Substitutions in a nanobody designed against SwrD

The target is SwrD, a swarming motility protein from Clostridia. The site considered here consists of strands and neighbouring loops, with a mix of hydrophobic and charged side chains.

Target sequence: MIKVTTLDRREIVLNAELIERLESVPETVITLTSGKKVLVTQTVDEIIARVIAYRRQVLQQASSQDEVK

Starting nanobody (VHH) sequence: EVQLLESGGGLVQPGGSLRLSCAASGRTSSISAMGWFRQAPGKGREFVATILVSRGSAYYGDSVKGRFTISRDNSKNTAYLQMNSLRAEDTAVYYCAALLKGGLYFNDEDEYSYWGQGTQVTVSS

A model of the two together, with the target as the first chain:
């Protein structure tokens, strides 16, 4: 799950696993696997960074579960 | 409390052009985007194009990109859809729709609150 901000300045949470495509036209358009499209204030690169951060947290939680002595 | 009035539909040969108009009246300050959807016989509504009121940025469905142009006259609260290089598969009833502030998915018909009655576009040789 990642937080993004819509053009009308509402914060929403998107399921990162449902993102199919990102485009800059010139606003950032997120296309979901359903085909639905939303405009966000973040750049394509900012969205990519948030997806990476989310996936790192998932891997970190798995590693933490294994570190019990 | 938003009314939409479409005009400009008709019969045209393949390769031809038409220009659709959609005049908005009422509480037009609540509109964030004006768009067009179309419905061919026996099919669901398909997103065609939308234009943002505040920025004038335009977004298009894949099947019409490069052939259709949406524009807006701010002084008249009127959106225009210029349809060029028309094909038989463009035959449909074209609906103007208004996305209000707070709407999210700009290509989702369920997000649009106000609709015109539709205008028929027929592309036939």
């Amino acid at each position: 799950m990642i937080k993004v901000t819509t053009l009308d300045r509402r914060e929403i949470v998107l399921n990162a696993e449902l993102i199919e495509r990102l485009e800059s036209v010139p606003e950032t358009v997120i296309t979901l696997t359903s085909g639905k499209k939303v405009l966000v204030t973040q750049t394509v690169d900012e969205i990519i960074a948030r997806v990476i951060a989310y996936r790192r947290q998932v891997l970190q939680q798995a590693s933490s579960q294994d570190e019990v002595k | 409390e938003v009314q939409l009035l479409e005009s400009g539909g008709g019969l045209v040969q393949p390769g031809g052009s038409l220009r659709l108009s959609c005049a908005a009246s009422g509480r037009t300050s609540s509109i964030s985007a004006m768009g067009w959807f179309r419905q061919a016989p026996g099919k669901g509504r398909e997103f065609v194009a939308t234009i943002l009121v505040s920025r004038g940025s335009a977004y298009y469905g894949d099947s019409v990109k490069g052939r259709f142009t949406i524009s807006r006259d701010n002084s008249k609260n009127t959106a225009y859809l210029q349809m060029n290089s028309l094909r038989a598969e463009d035959t449909a009833v074209y609906y103007c729709a208004a996305l209000l502030k707070g709407g999210l998915y700009f290509n989702d018909e369920d997000e649009y609150s106000y609709w015109g009655q539709g205008t028929q576009v027929t592309v036939s040789s």

Numbering is sequential along each chain, not by an antibody scheme, and every substitution is in the binder. All structures and binding effects here are computed predictions, not measurements.

1. Problem: Binder Ser57, in CDR2, hydrogen-bonds to target Glu27. In CDR3, the Gly103 backbone bonds to target Arg10, and Tyr105 lies against target Leu32, Lys36 and Val38. Is the effect of serine 57 to tyrosine, glycine 103 to histidine and tyrosine 105 to aspartate on affinity positive, negative or null? Solution: Strongly negative, as predicted. No reliable complex emerges, so there are no new contacts to read. Aspartate plausibly suits a hydrophobic patch poorly.

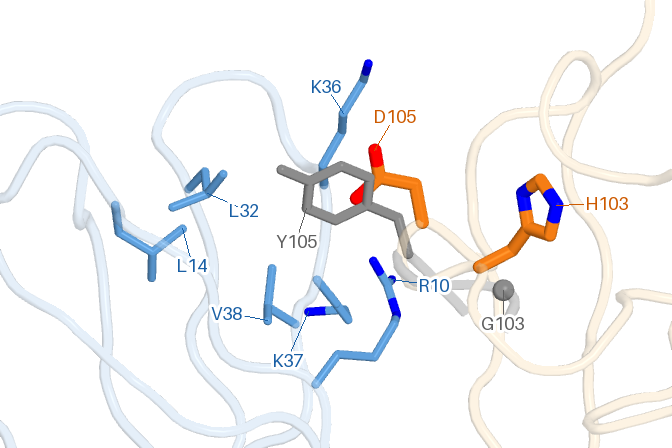
Tyrosine 105 to aspartate and glycine 103 to histidine (old side chains gray, new orange), with target Arg10, Leu32, Lys36 and Val38 in blue. Each close-up shows one of several predicted models, with close polar atoms joined by dashes; only those that persist from model to model count as bonds in the text.

2. Problem: Binder Leu52 touches target Leu39. Phe106 covers target Val29, Lys37, Val38 and Leu39, pairing backbones with Lys37, while Asn107 bonds to the target backbone at Gly35 and Lys37. Imagine leucine 52 to valine, phenylalanine 106 to leucine and asparagine 107 to threonine. How would affinity compare? Solution: Predicted affinity is far lower. The binding arrangement is uncertain; smaller side chains may fail to span this surface.

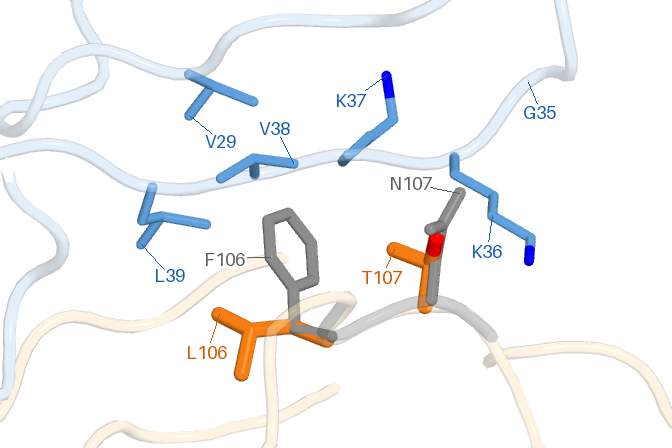
Phenylalanine 106 to leucine and asparagine 107 to threonine, with target Val29, Gly35, Lys37 and Leu39.

3. Problem: Binder Tyr105, Phe106 and Asn107 all lie along the target strand around Lys37. Would you expect tyrosine 105 to leucine, phenylalanine 106 to serine and asparagine 107 to glycine to loosen the hold? Solution: Yes, the modelled hold loosens greatly. The variant cannot be placed with confidence, probably because both rings and the hydrogen-bonding amide are gone.

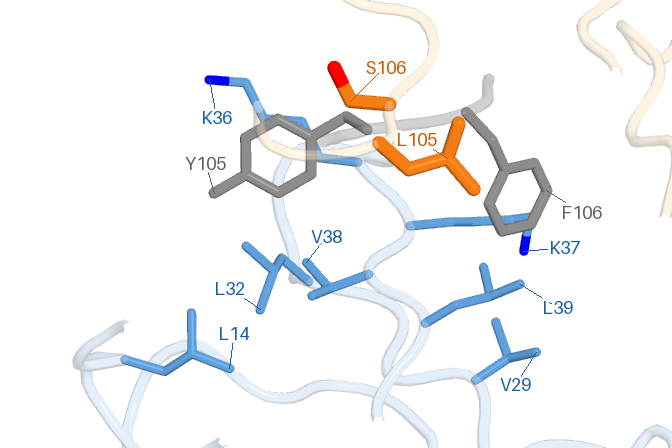
Phenylalanine 106 to serine and tyrosine 105 to leucine, with target Val29, Leu32, Val38 and Leu39.

4. Problem: Binder Ser57 bonds to target Glu27, Lys101 has no stable contact, and the Gly102 backbone bonds to target Asp8 and Arg10. What do serine 57 to tyrosine, lysine 101 to arginine and glycine 102 to aspartate do to affinity? Solution: They raise predicted affinity, and all three carry forward in the best design so far. Tyr57 rests on target Pro26 and Glu27, Arg101 meets target Asp8, and Tyr105 adds target Lys37. Position 102 loses its bonds, and binder Tyr59 its bond to Glu27. Added packing may outweigh those losses, though no substitution is isolated.

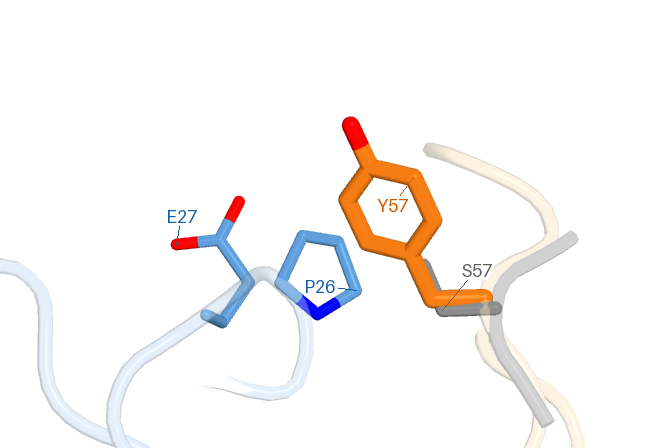
Serine 57 to tyrosine, with target Pro26 and Glu27.

5. Problem: Binder Tyr59 bonds to the target's Val25 backbone and contacts its Val25, Val29 and Leu39. Phe106 shares that patch, and Asp108 forms a salt bridge with target Lys36. How does a variant with tyrosine 59 to tryptophan, phenylalanine 106 to tyrosine and aspartate 108 to tryptophan fare? Solution: It is predicted to fare far worse, with no dependable bound structure. Crowding and loss of the charge pair are possible causes.

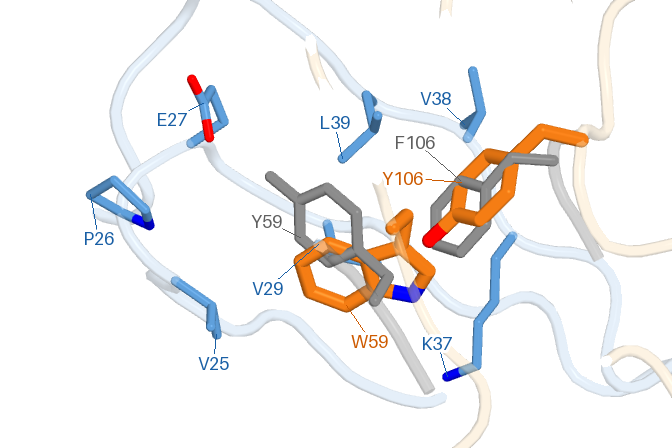
Phenylalanine 106 to tyrosine and tyrosine 59 to tryptophan, with target Val25, Val29 and Leu39.

6. Problem: Binder Ala33, in CDR1, makes no consistent target contact. Would alanine 33 to phenylalanine be preferred over the best design so far? Solution: Yes, it is expected to bind better, and it is kept. Phe33 only grazes target Leu39, which binder Leu52 stops touching. The gain belongs to this substitution, but the contacts hardly explain it; perhaps the ring supports the binding loops.

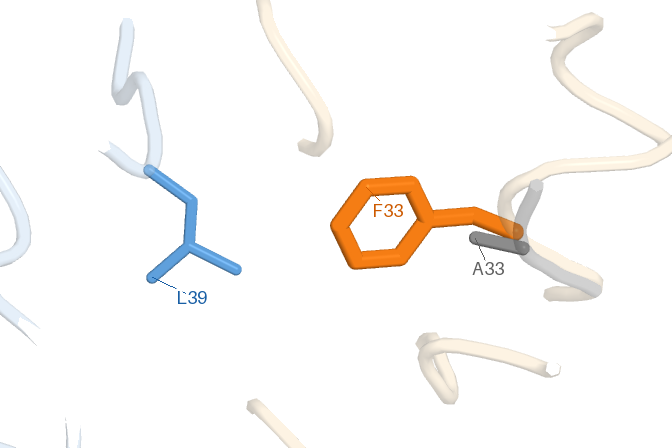
Alanine 33 to phenylalanine, with target Leu39.

7. Problem: Binder Ser29 and Ser32, in CDR1, lack steady contacts, and Asp102 now brushes target Arg10. Is the effect of serine 29 to phenylalanine, serine 32 to glutamine and aspartate 102 to serine positive, negative or null? Solution: Roughly null in the prediction, so none is adopted. Phe29 finds no partner, Gln32 skims target Asp8 and Arg10, and Ser102 skims Arg10. These side chains seem peripheral.

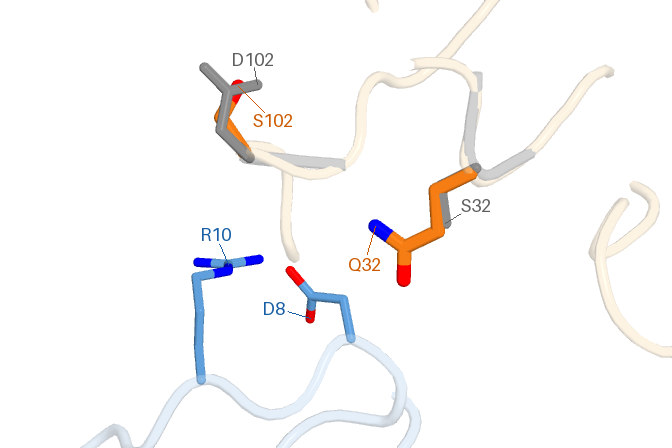
Aspartate 102 to serine and serine 32 to glutamine, with target Asp8 and Arg10.

8. Problem: Binder Tyr57 covers target Pro26 and Glu27, Tyr59 bonds to target Val25, and Phe106 sits on the Val29 patch. Imagine tyrosine 57 to alanine, tyrosine 59 to methionine and phenylalanine 106 to tyrosine. How would affinity compare? Solution: Computed affinity is lower. Tyr106 keeps the old contacts, but Ala57 scarcely reaches Glu27 and Met59 loses Val25. The missing CDR2 rings likely outweigh gains elsewhere, such as a bond from binder Ser32 to target Asp8.

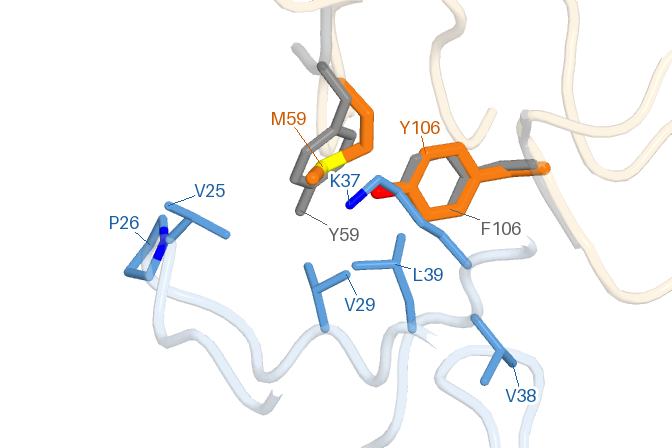
Phenylalanine 106 to tyrosine and tyrosine 59 to methionine, with target Val25, Val29 and Leu39.

9. Problem: Binder Tyr57 lies on target Pro26 and Glu27, while Arg101 and Asp102 lightly touch the target around Arg10. Would tyrosine 57 to aspartate, arginine 101 to lysine and aspartate 102 to glycine loosen the hold? Solution: Yes, the predicted hold loosens. Gly102 regains its backbone bonds, but Asp57 puts a negative charge beside Glu27, where repulsion is a likely cost.

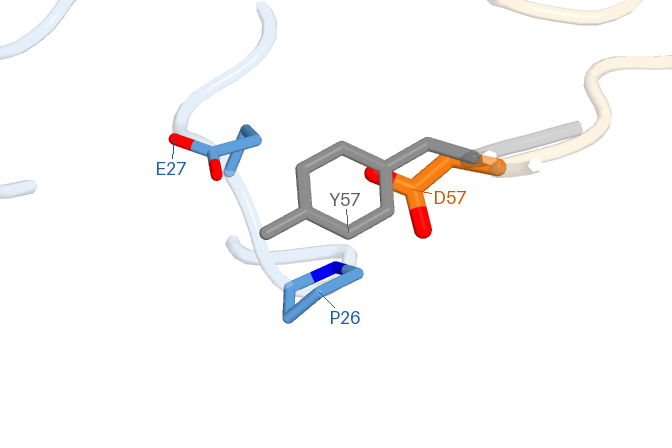
Tyrosine 57 to aspartate, with target Pro26 and Glu27.

10. Problem: Binder Tyr57 contacts target Pro26 and Glu27, Tyr105 spans target Leu32 and Lys36 to Val38, and Phe106 reaches target Leu39. What do tyrosine 57 to phenylalanine, tyrosine 105 to phenylalanine and phenylalanine 106 to tryptophan do to affinity? Solution: They reduce predicted affinity. Both new phenylalanines retain their contacts, while Trp106 loses Leu39. The larger ring may fit less well, though the lost hydroxyls could also matter.

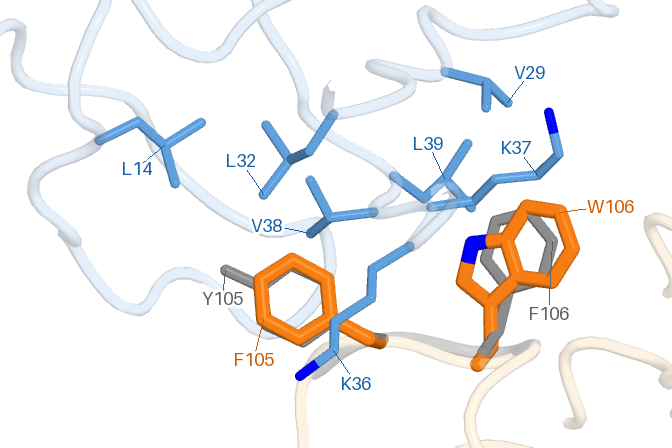
Tyrosine 105 to phenylalanine and phenylalanine 106 to tryptophan, with target Leu32, Val38 and Leu39.

11. Problem: Binder Arg55 forms a salt bridge with target Glu27, Tyr59 bonds to target Val25, and Leu104 nestles against target Ile12 and Val38. How does a variant with arginine 55 to glycine, tyrosine 59 to threonine and leucine 104 to histidine fare? Solution: Far worse, by prediction. Gly55 and Thr59 disengage, His104 keeps only Ile12, Tyr57 shifts to target Val25 and Val29, and Gly103 releases target Arg10. Both loops appear to lose anchorage.

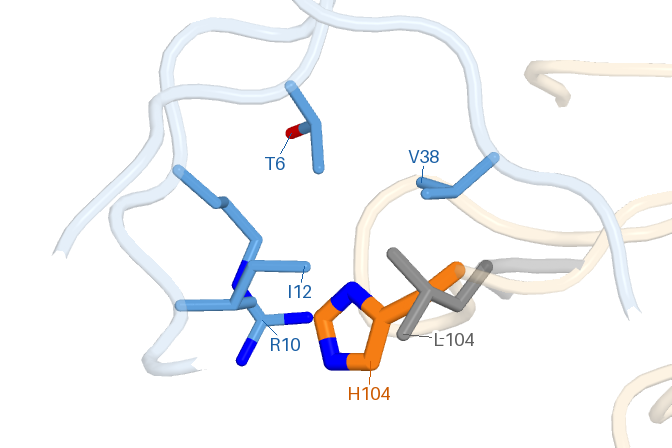
Leucine 104 to histidine, with target Arg10, Ile12 and Val38.

12. Problem: Binder Arg55 and Tyr57 both engage target Glu27, and Asp102 grazes target Arg10. Would arginine 55 to lysine, tyrosine 57 to proline and aspartate 102 to glutamate be preferred? Solution: No, the best design so far is predicted to bind much better. Lys55 keeps the salt bridge and the Glu102 backbone bonds to Arg10, but Pro57 touches only target Pro26, and binder Asp108 no longer lies against target Lys36. Proline may also distort CDR2.

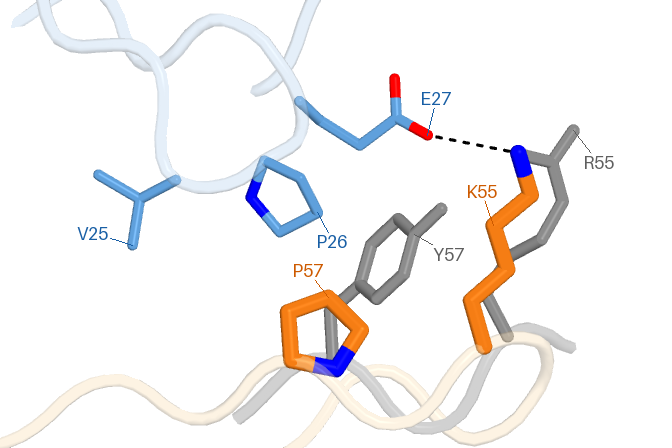
Tyrosine 57 to proline and arginine 55 to lysine, with target Pro26 and Glu27.

13. Problem: Binder Tyr57 and Tyr59 cover the target loop from Val25 to Glu27, and Tyr105 spans target Leu32 and Lys36 to Val38. Is the effect of tyrosine 57 to histidine, tyrosine 59 to asparagine and tyrosine 105 to glutamate positive, negative or null? Solution: The computed effect is strongly negative. His57 bonds to Val25 and Glu27, but Asn59 makes only faint contact and Glu105 retains just Lys36. New hydrogen bonds apparently cannot replace the lost packing.

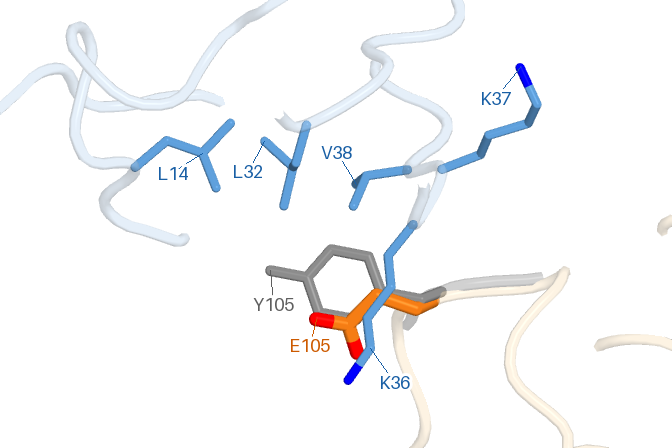
Tyrosine 105 to glutamate, with target Leu32, Lys36, Lys37 and Val38.

14. Problem: Binder Tyr105 lies across target Leu32, Lys36, Lys37 and Val38. Imagine a variant differing only by tyrosine 105 to glutamine. How would affinity compare? Solution: Predicted affinity is lower. Gln105 reaches only Lys36. This isolated substitution suggests that a broad ring suits the surface better than a flexible polar chain.

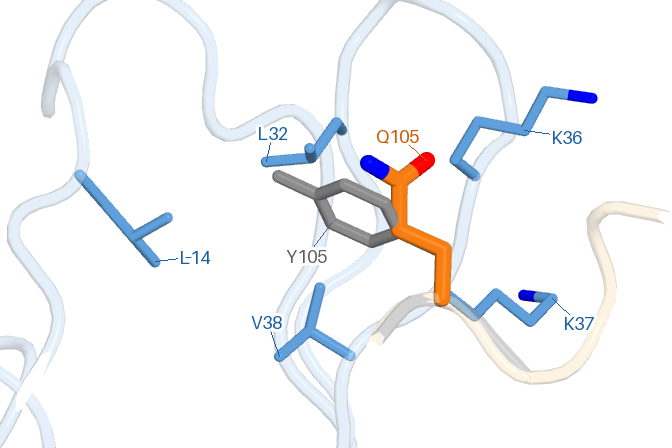
Tyrosine 105 to glutamine, with target Leu32, Lys36, Lys37 and Val38.

15. Problem: Binder Asp102 skims target Arg10, while Tyr105 and Phe106 both contact target Lys37 and Val38. Would aspartate 102 to asparagine, tyrosine 105 to phenylalanine and phenylalanine 106 to valine loosen the hold? Solution: Yes, the modelled hold loosens greatly. Asn102 changes little and Phe105 loses Lys37. Val106 keeps the backbone pairing but rests only on target Leu39, and Tyr59 releases target Val25. Valine is probably too small here.

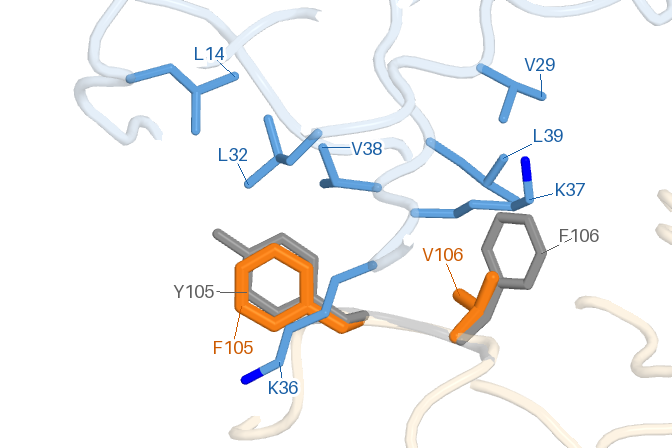
Tyrosine 105 to phenylalanine and phenylalanine 106 to valine, with target Val29, Lys37, Val38 and Leu39.

16. Problem: Binder Arg101 brushes target Asp8 and Arg10, Leu104 contacts target Ile12 and Val38, and Asp108 pairs with target Lys36. What do arginine 101 to glycine, leucine 104 to arginine and aspartate 108 to serine do to affinity? Solution: They reduce expected affinity. Gly101 disengages, Arg104 leaves Ile12, Ser108 forms no salt bridge, and Gly103 releases Arg10. Asp102 bonds to the Asp8 backbone but nears its like charge. Lost packing and charge pairing probably both contribute.

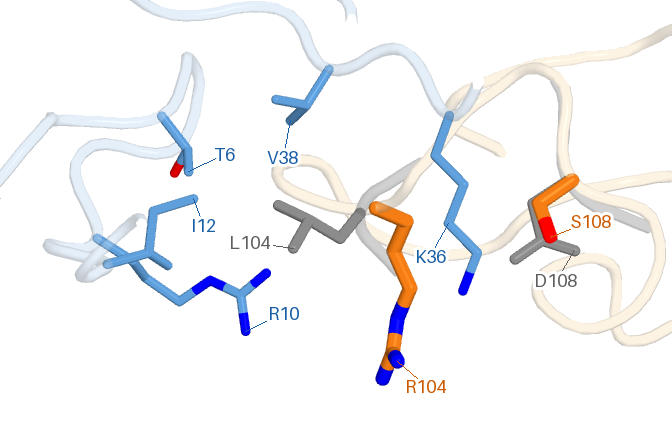
Leucine 104 to arginine and aspartate 108 to serine, with target Ile12, Lys36 and Val38.

The best design overall is variant 6, carrying alanine 33 to phenylalanine, serine 57 to tyrosine, lysine 101 to arginine and glycine 102 to aspartate. It is predicted to bind far better than the start, with moderate confidence in its interface.

Final sequence: EVQLLESGGGLVQPGGSLRLSCAASGRTSSISFMGWFRQAPGKGREFVATILVSRGYAYYGDSVKGRFTISRDNSKNTAYLQMNSLRAEDTAVYYCAALLRDGLYFNDEDEYSYWGQGTQVTVSS

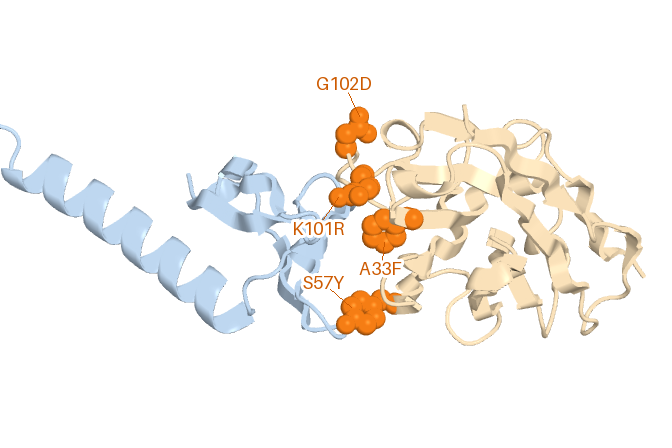
The final complex, with the target pale blue, the binder pale orange and the substituted side chains as orange spheres.

What does this target want? The predictions favor a CDR3 laid along the target's Gly35 to Leu39 strand: Gly103 bonding to target Arg10, hydrophobic Leu104 against Ile12 and Val38, rings at Tyr105 and Phe106, Asn107 bonding to the backbone, and acidic Asp108 opposite Lys36. In CDR2 they favor a positive charge at 55 facing target Glu27 and tyrosines at 57 and 59, with Phe33 in CDR1. Most positions change only in combination, so their individual roles are inferred. The predictions argue against a negative charge beside Glu27, proline at 57, polar or charged replacements for Leu104, and small or nonaromatic side chains at 57, 59, 105 and 106.